The target is a bacterial HicB-like antitoxin domain-containing protein, from a toxin-antitoxin system.

Target sequence: MIYPFMTLEDDTEITHSEMLANGEVKVYVETPDEKDCFHSMVCYLPAYRVEDVKGYSEEEVAKHVDFIRKAANLILEFSQEGGFNNATAV

The starting design is a 78-residue minibinder: GPKREEFVAKVDDEHTLRIVRVGKIIEIVITSPEDRMIITVRDGVVRVQGNEAFADFLAKYTDLFRDLLHYVRNFLAQ

In silico complex, binder last:
Amino acid sequence: MIYPFMTLEDDTEITHSEMLANGEVKVYVETPDEKDCFHSMVCYLPAYRVEDVKGYSEEEVAKHVDFIRKAANLILEFSQEGGFNNATAV
Amino acid sequence: GPKREEFVAKVDDEHTLRIVRVGKIIEIVITSPEDRMIITVRDGVVRVQGNEAFADFLAKYTDLFRDLLHYVRNFLAQ
């Protein structure tokens, strides 16, 4: 399941998975590029392990990881509760 | 029409929290001179917008955002 976290001013979309059985959370970062494609990457919490980088430079990856590090506690908490869009009608 | 309810509080010297509710619409805004975040709830849809400058605020005030998450979820469950 993928849950929204935040849309940044440059239209970078940050989303996350639920907490996986091994305690990790996948954080997805996507930015629209100029040709209707997307730069993208996956960062695993809590290790900050980056995988599946497409289009981003090393500097851009480091910048996104820095943002994720600052937001990590909140993302981890949301991943255990299912984020904003996991509200259940009673 | 629907009653407009507003709550305003200072979070710290630079940041102000504002929550406005009109019927089934909620707008939560946290602002400072440099940054802002907006959580909008409309027609059961939640949208979160912010800037990178807000990251330090996110890290510092995790408990506040947990409370905001619960507020939004309780509202959506009505």

The site on the target combines a strand running from Phe5 to Leu8, a helical face bearing Phe67, Leu74 and Phe78, and a loop around Phe84. Charged target residues, including Glu9, Lys63, Lys70, Glu77 and Glu81, border this largely hydrophobic surface. The binder pairs its fifth strand with the target strand and lays its two helices against the rest of the site.

All structures and binding effects described here are computed by a model, and none is measured. Each candidate is compared with the parent, the best design up to that point.

## Candidate 1: V46A

Val46, on the binder's fifth strand, rests against target Phe84. Shortening it to alanine is expected to enhance affinity greatly. Ala46 still touches Phe84 and adds a backbone hydrogen bond to target Asn85, while binder Arg73 and Leu76 settle against Phe84 and Asn85, respectively. The smaller side chain probably lets the target loop draw closer. V46A is carried forward.

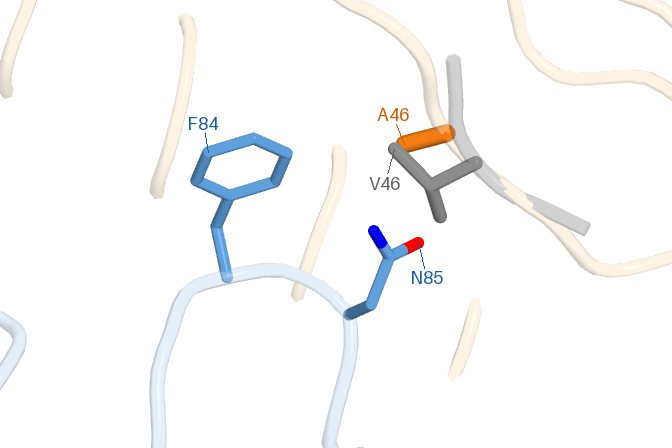
V46A beside target Phe84 and Asn85, with the old side chain gray, the new one orange and target residues blue. Only one of the repeated predictions is pictured each time, with dashes for its possible hydrogen bonds; a bond that most other predictions lack is treated as absent in the text.

## Candidate 2: R73D

In the binder's second helix, Arg73 forms a salt bridge with target Glu81, hydrogen-bonds to its backbone and leans on Phe84. The aspartate variant is inferior by the score. Asp73 keeps the Phe84 contact and finds the backbone of target Asn85, but Glu81 is released and the bond from binder Ala46 to Asn85 disappears. A short acidic side chain seems poorly suited to a position that faces a glutamate.

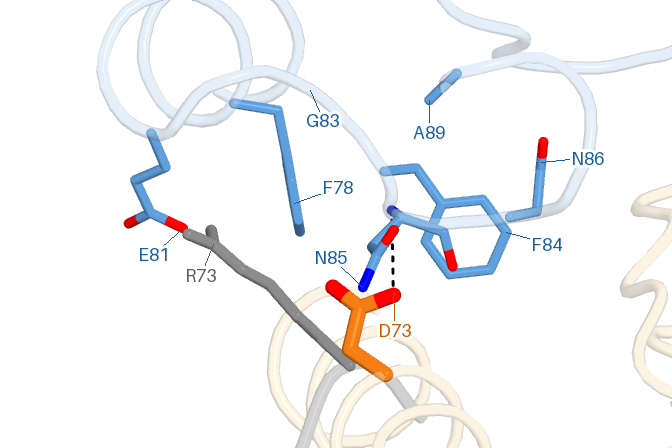
R73D among target Glu81, Phe84, Asn85 and their neighbors.

## Candidate 3: A46E/L69M

Binder Ala46 contacts target Phe84 and Asn85, and Leu69, in the second helix, lies against target Phe78 and Phe84. Together these replacements are predicted to be strongly deleterious. Glu46 has no stable partner, Met69 retains only Phe78, and binder Val48 also loses Phe84. The packing around that aromatic ring appears to come apart, though neither replacement can be blamed alone.

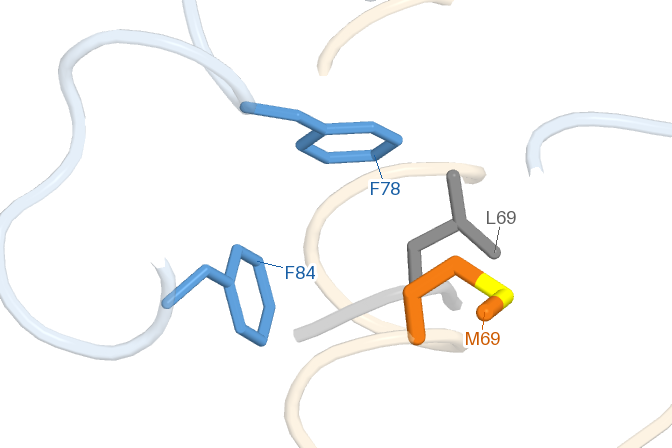
L69M with target Phe78 and Phe84.

## Candidate 4: D56K

Asp56, in the binder's first helix, makes a salt bridge with target Lys70. Reversing its charge is expected to reduce affinity. Lys56 holds no lasting contact, and binder Glu52 and Leu58 lose touch with target Leu8 and Leu74, respectively. Repulsion between the two lysines may unsettle the helix.

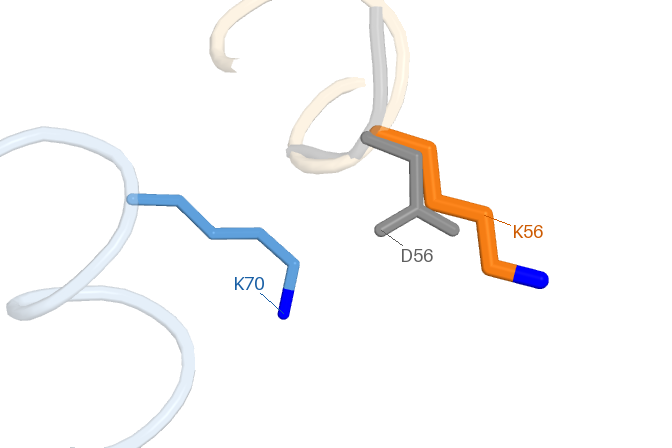
D56K and target Lys70.

## Candidate 5: A46L/R73W

Both binder positions border the target loop, where Ala46 meets Phe84 and Asn85 and Arg73 spans Glu81 and Phe84. By the score, the bulkier pair is far inferior to the parent. Leu46 touches Phe84 but lacks the backbone bond to Asn85. Trp73 lies along target Phe84, Asn85 and Asn86 and gives up Glu81. The added hydrophobic surface apparently cannot make up for the lost polar bonds, although the two effects are not separated.

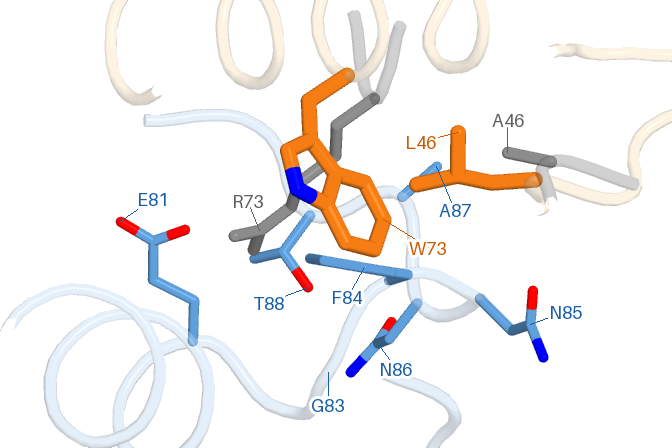
A46L/R73W with target Glu81 and the stretch from Gly83 to Thr88.

## Candidate 6: L58V/R73V

Leu58, in the binder's first helix, sits against target Ala71 and Leu74, while binder Arg73 engages Glu81 and Phe84. Valine at both positions is expected to reduce affinity sharply. Val58 reaches only Ala71, and Val73 touches only target Asn85. Shorter reach and valine's low helix propensity could both contribute, at either position.

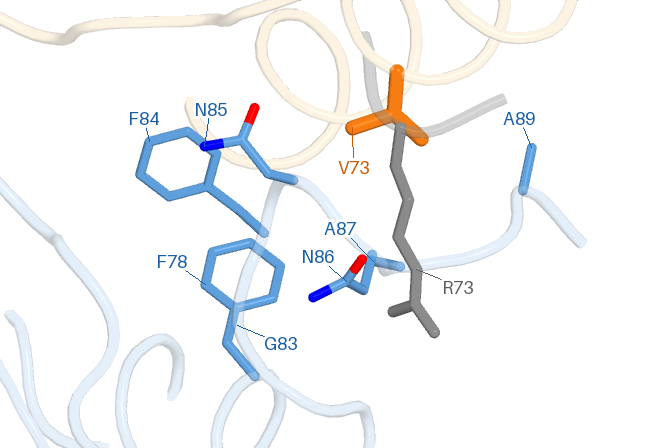
R73V near target Phe78, Phe84 and Asn85.

## Candidate 7: Q49R/A55G

Gln49, on the binder's fifth strand, only grazes target Met6 and Thr7, and Ala55, in the first helix, contacts target Phe67 and Lys70. The combination is predicted to be beneficial. Arg49 now lies against Thr7, whereas Gly55 keeps little contact with the target helix. The long, positive arginine may suit a stretch that carries target Glu9 and Asp11, but its contribution is not isolated. Both replacements join the parent.

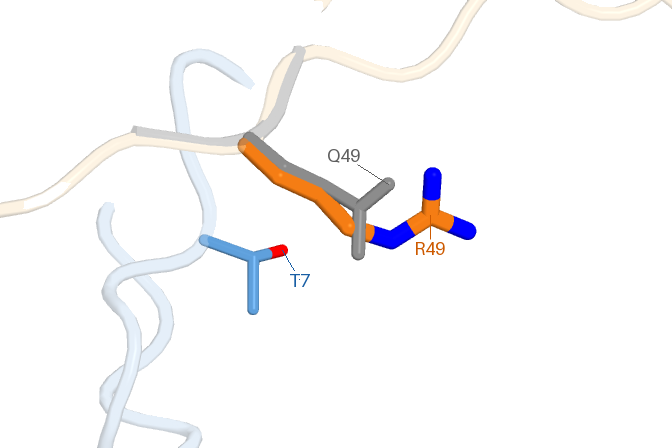
Q49R alongside target Thr7.

## Candidate 8: V45H

Val45, also on the binder's fifth strand, makes only glancing contact with target Asn85. Histidine here is predicted to be neutral. His45 is just as loosely associated with Asn85, which suggests that this side chain is peripheral to the interface. The parent keeps valine.

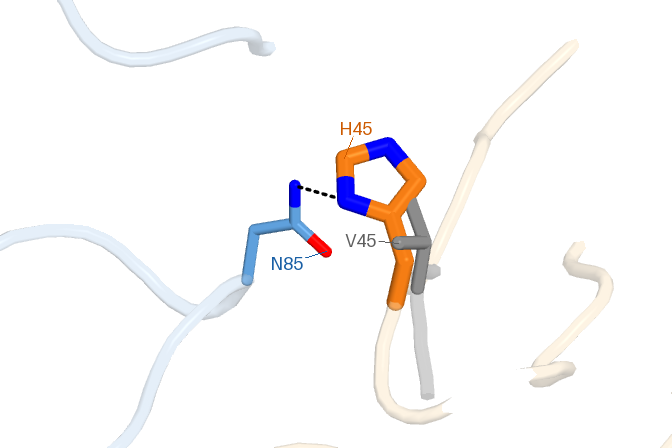
V45H and target Asn85.

## Candidate 9: F65M

Phe65, in the binder's second helix, presses against target Met6 and Leu74. The methionine variant is superior by the score. Met65 keeps only Leu74, and binder Glu52 and Arg66 lose contact with target Phe67 and Leu74, respectively. These losses do not explain the gain, though a flexible side chain may fit more easily than a rigid ring. F65M is carried forward.

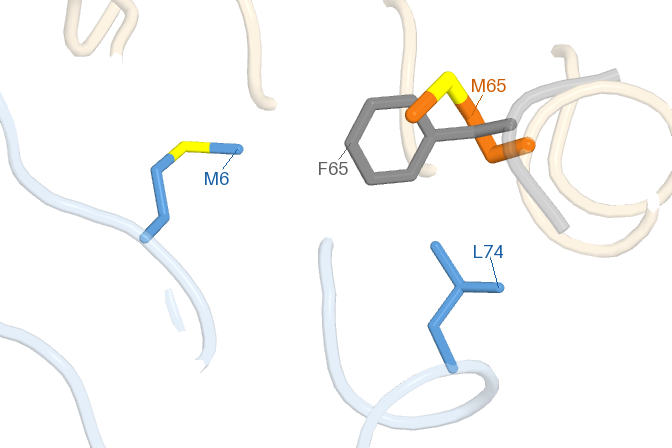
F65M with target Met6 and Leu74.

## Candidate 10: G50E

Binder Gly50 takes part in the strand pairing, through backbone hydrogen bonds to target Thr7 and Glu9. Glutamate in its place is predicted to be highly deleterious. The backbone bonds vanish, and Glu50 merely brushes Glu9. A long acidic side chain probably crowds the paired strands and may also be repelled by the target glutamate.

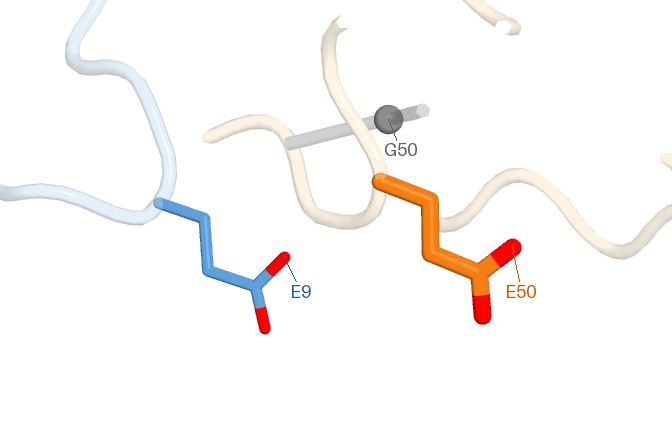
G50E near target Glu9, with the old binder superimposed on the new pose.

## Candidate 11: D56W/R73L

Binder Asp56 and Arg73 form salt bridges with target Lys70 and Glu81, respectively. The arginine also touches target Phe84 and bonds to the backbone of Glu81 and Gly83. This candidate is inferior by the score. Trp56 rests on Lys70, and Leu73 on target Phe78 and Phe84. Nonpolar packing seems an incomplete substitute for the polar interactions, with each replacement's share unknown.

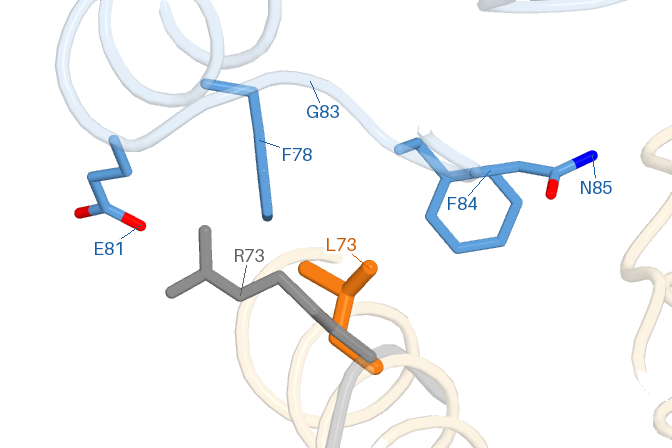
R73L among target Phe78, Glu81, Gly83, Phe84 and Asn85.

## Candidate 12: L58M

In the current parent, Leu58 occupies a hydrophobic patch formed by target Phe5, Met6, Phe67 and Ala71. Methionine is expected to leave affinity about the same. Met58 preserves these contacts and extends to target Leu74, so either side chain appears to fill the space adequately. Leucine stays.

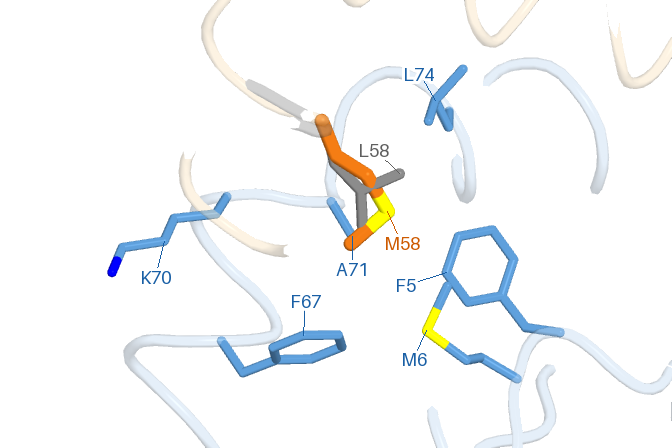
L58M surrounded by target Phe5, Met6, Phe67, Ala71 and Leu74.

## Candidate 13: G50A/H70R

Binder Gly50 pairs with the backbone of target Thr7 and Glu9. His70, in the binder's second helix, touches target Phe78 and hydrogen-bonds to Glu81. The predicted effect of replacing both is neutral. Ala50 maintains the strand pairing and adds contact with target Met6, while Arg70 keeps Phe78 and forms a salt bridge with Glu81. Position 50 thus seems to have room for a methyl group. Neither replacement is retained.

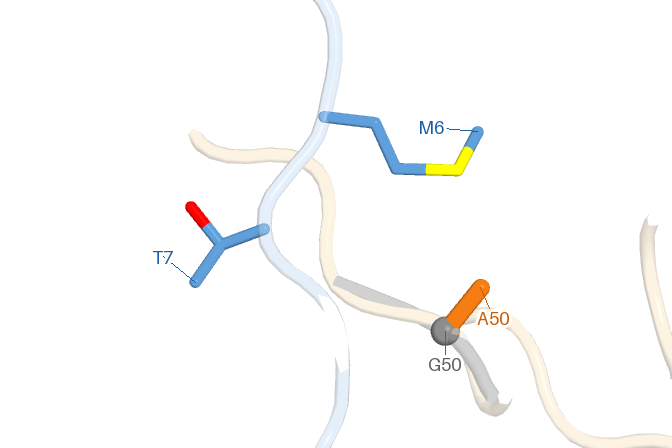
G50A beside target Met6 and Thr7.

## Candidate 14: R36G/L76I

Arg36, on the binder's fourth strand, forms a salt bridge with target Glu9. Leu76, in the second helix, touches target Asn85 and makes a backbone hydrogen bond to Asn86. By the score, this candidate is level with the parent. Gly36 has no steady contact, Ile76 rests on Asn86, and binder Arg49 gains a hydrogen bond to the backbone of target Leu8. The salt bridge may be dispensable, or the new contacts may offset its loss. The parent is unchanged.

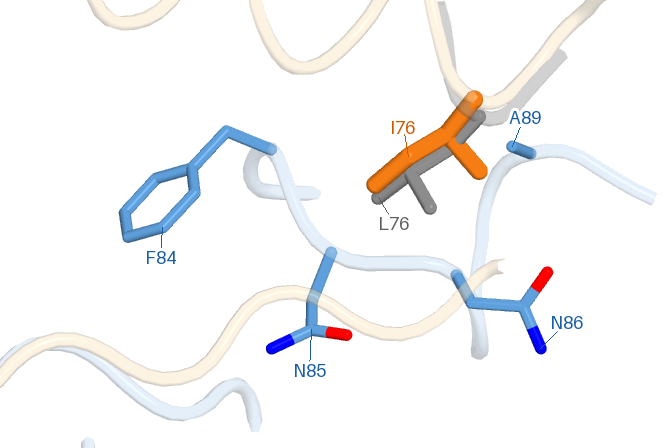
L76I with target Phe84, Asn85, Asn86 and Ala89.

## Candidate 15: D56A

Alanine replaces the binder aspartate that pairs with target Lys70. The change is predicted to be neutral. Ala56 scarcely reaches Lys70, so the salt bridge seems to contribute little, and the penalty for D56K more likely comes from introducing lysine than from losing aspartate. Asp56 remains.

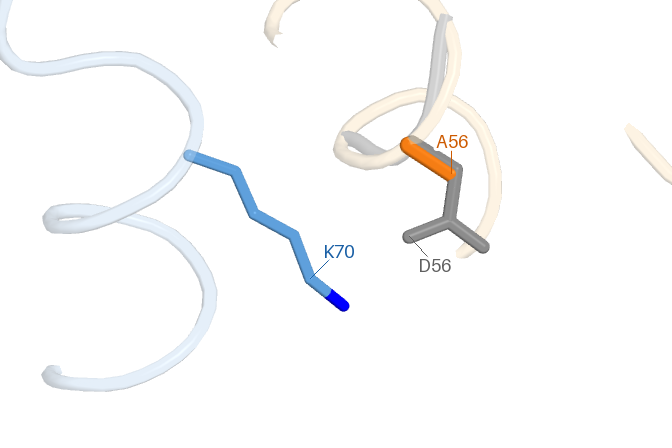
D56A and target Lys70.

## Candidate 16: E52S

Glu52, in the binder's first helix, lies against target Lys63. No appreciable change in affinity is expected with serine. Ser52 loses Lys63 and only skims target Leu8 and Phe67, suggesting that this edge of the interface bears little load. The replacement is not kept.

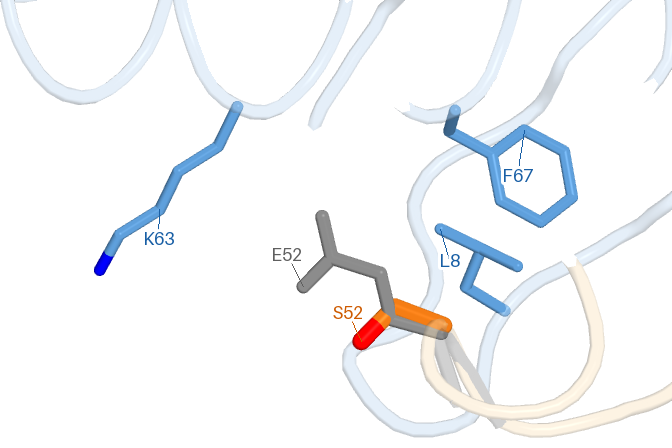
E52S with target Leu8, Lys63 and Phe67.

## What the predictions favor

The best design overall is candidate 9, which carries V46A/Q49R/A55G/F65M. It is far superior to the start by the score, and its interface is predicted with confidence.

Final sequence: GPKREEFVAKVDDEHTLRIVRVGKIIEIVITSPEDRMIITVRDGVARVRGNEAFGDFLAKYTDLMRDLLHYVRNFLAQ

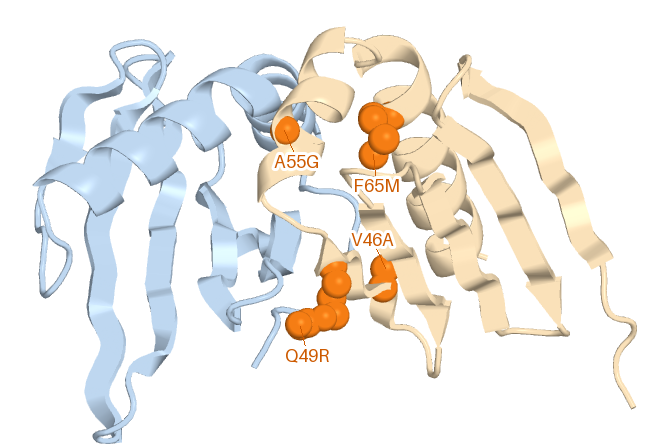
The final complex, with the target pale blue, the binder pale orange and side chains that differ from the start as orange spheres.

The predictions favor a binder strand that pairs closely with the target, with Val48 and Gly50 bonding to the backbone of target Thr7, and Gly50 also to Glu9. Binder positions 46 and 50 do best when small: alanine at 46, beside target Phe84 and Asn85, and glycine or perhaps alanine at 50. Binder Arg49 and Gly55 are favored as a pair.

On the binder helices, the modelled interface calls for aliphatic or flexible hydrophobic side chains: leucine or methionine at 58, methionine over phenylalanine at 65, and leucine at 69, where it spans target Phe78 and Phe84. Arginine is preferred at 73, reaching both target Glu81 and Phe84. Every candidate without it is inferior by the score, though only aspartate is tested alone.

The predictions argue against glutamate at binder position 50, aspartate at 73, lysine at 56 and probably anything larger than alanine at 46. They are more permissive at the edges, where His45, Ser52 and Ala56 each leave the binder's expected affinity about the same.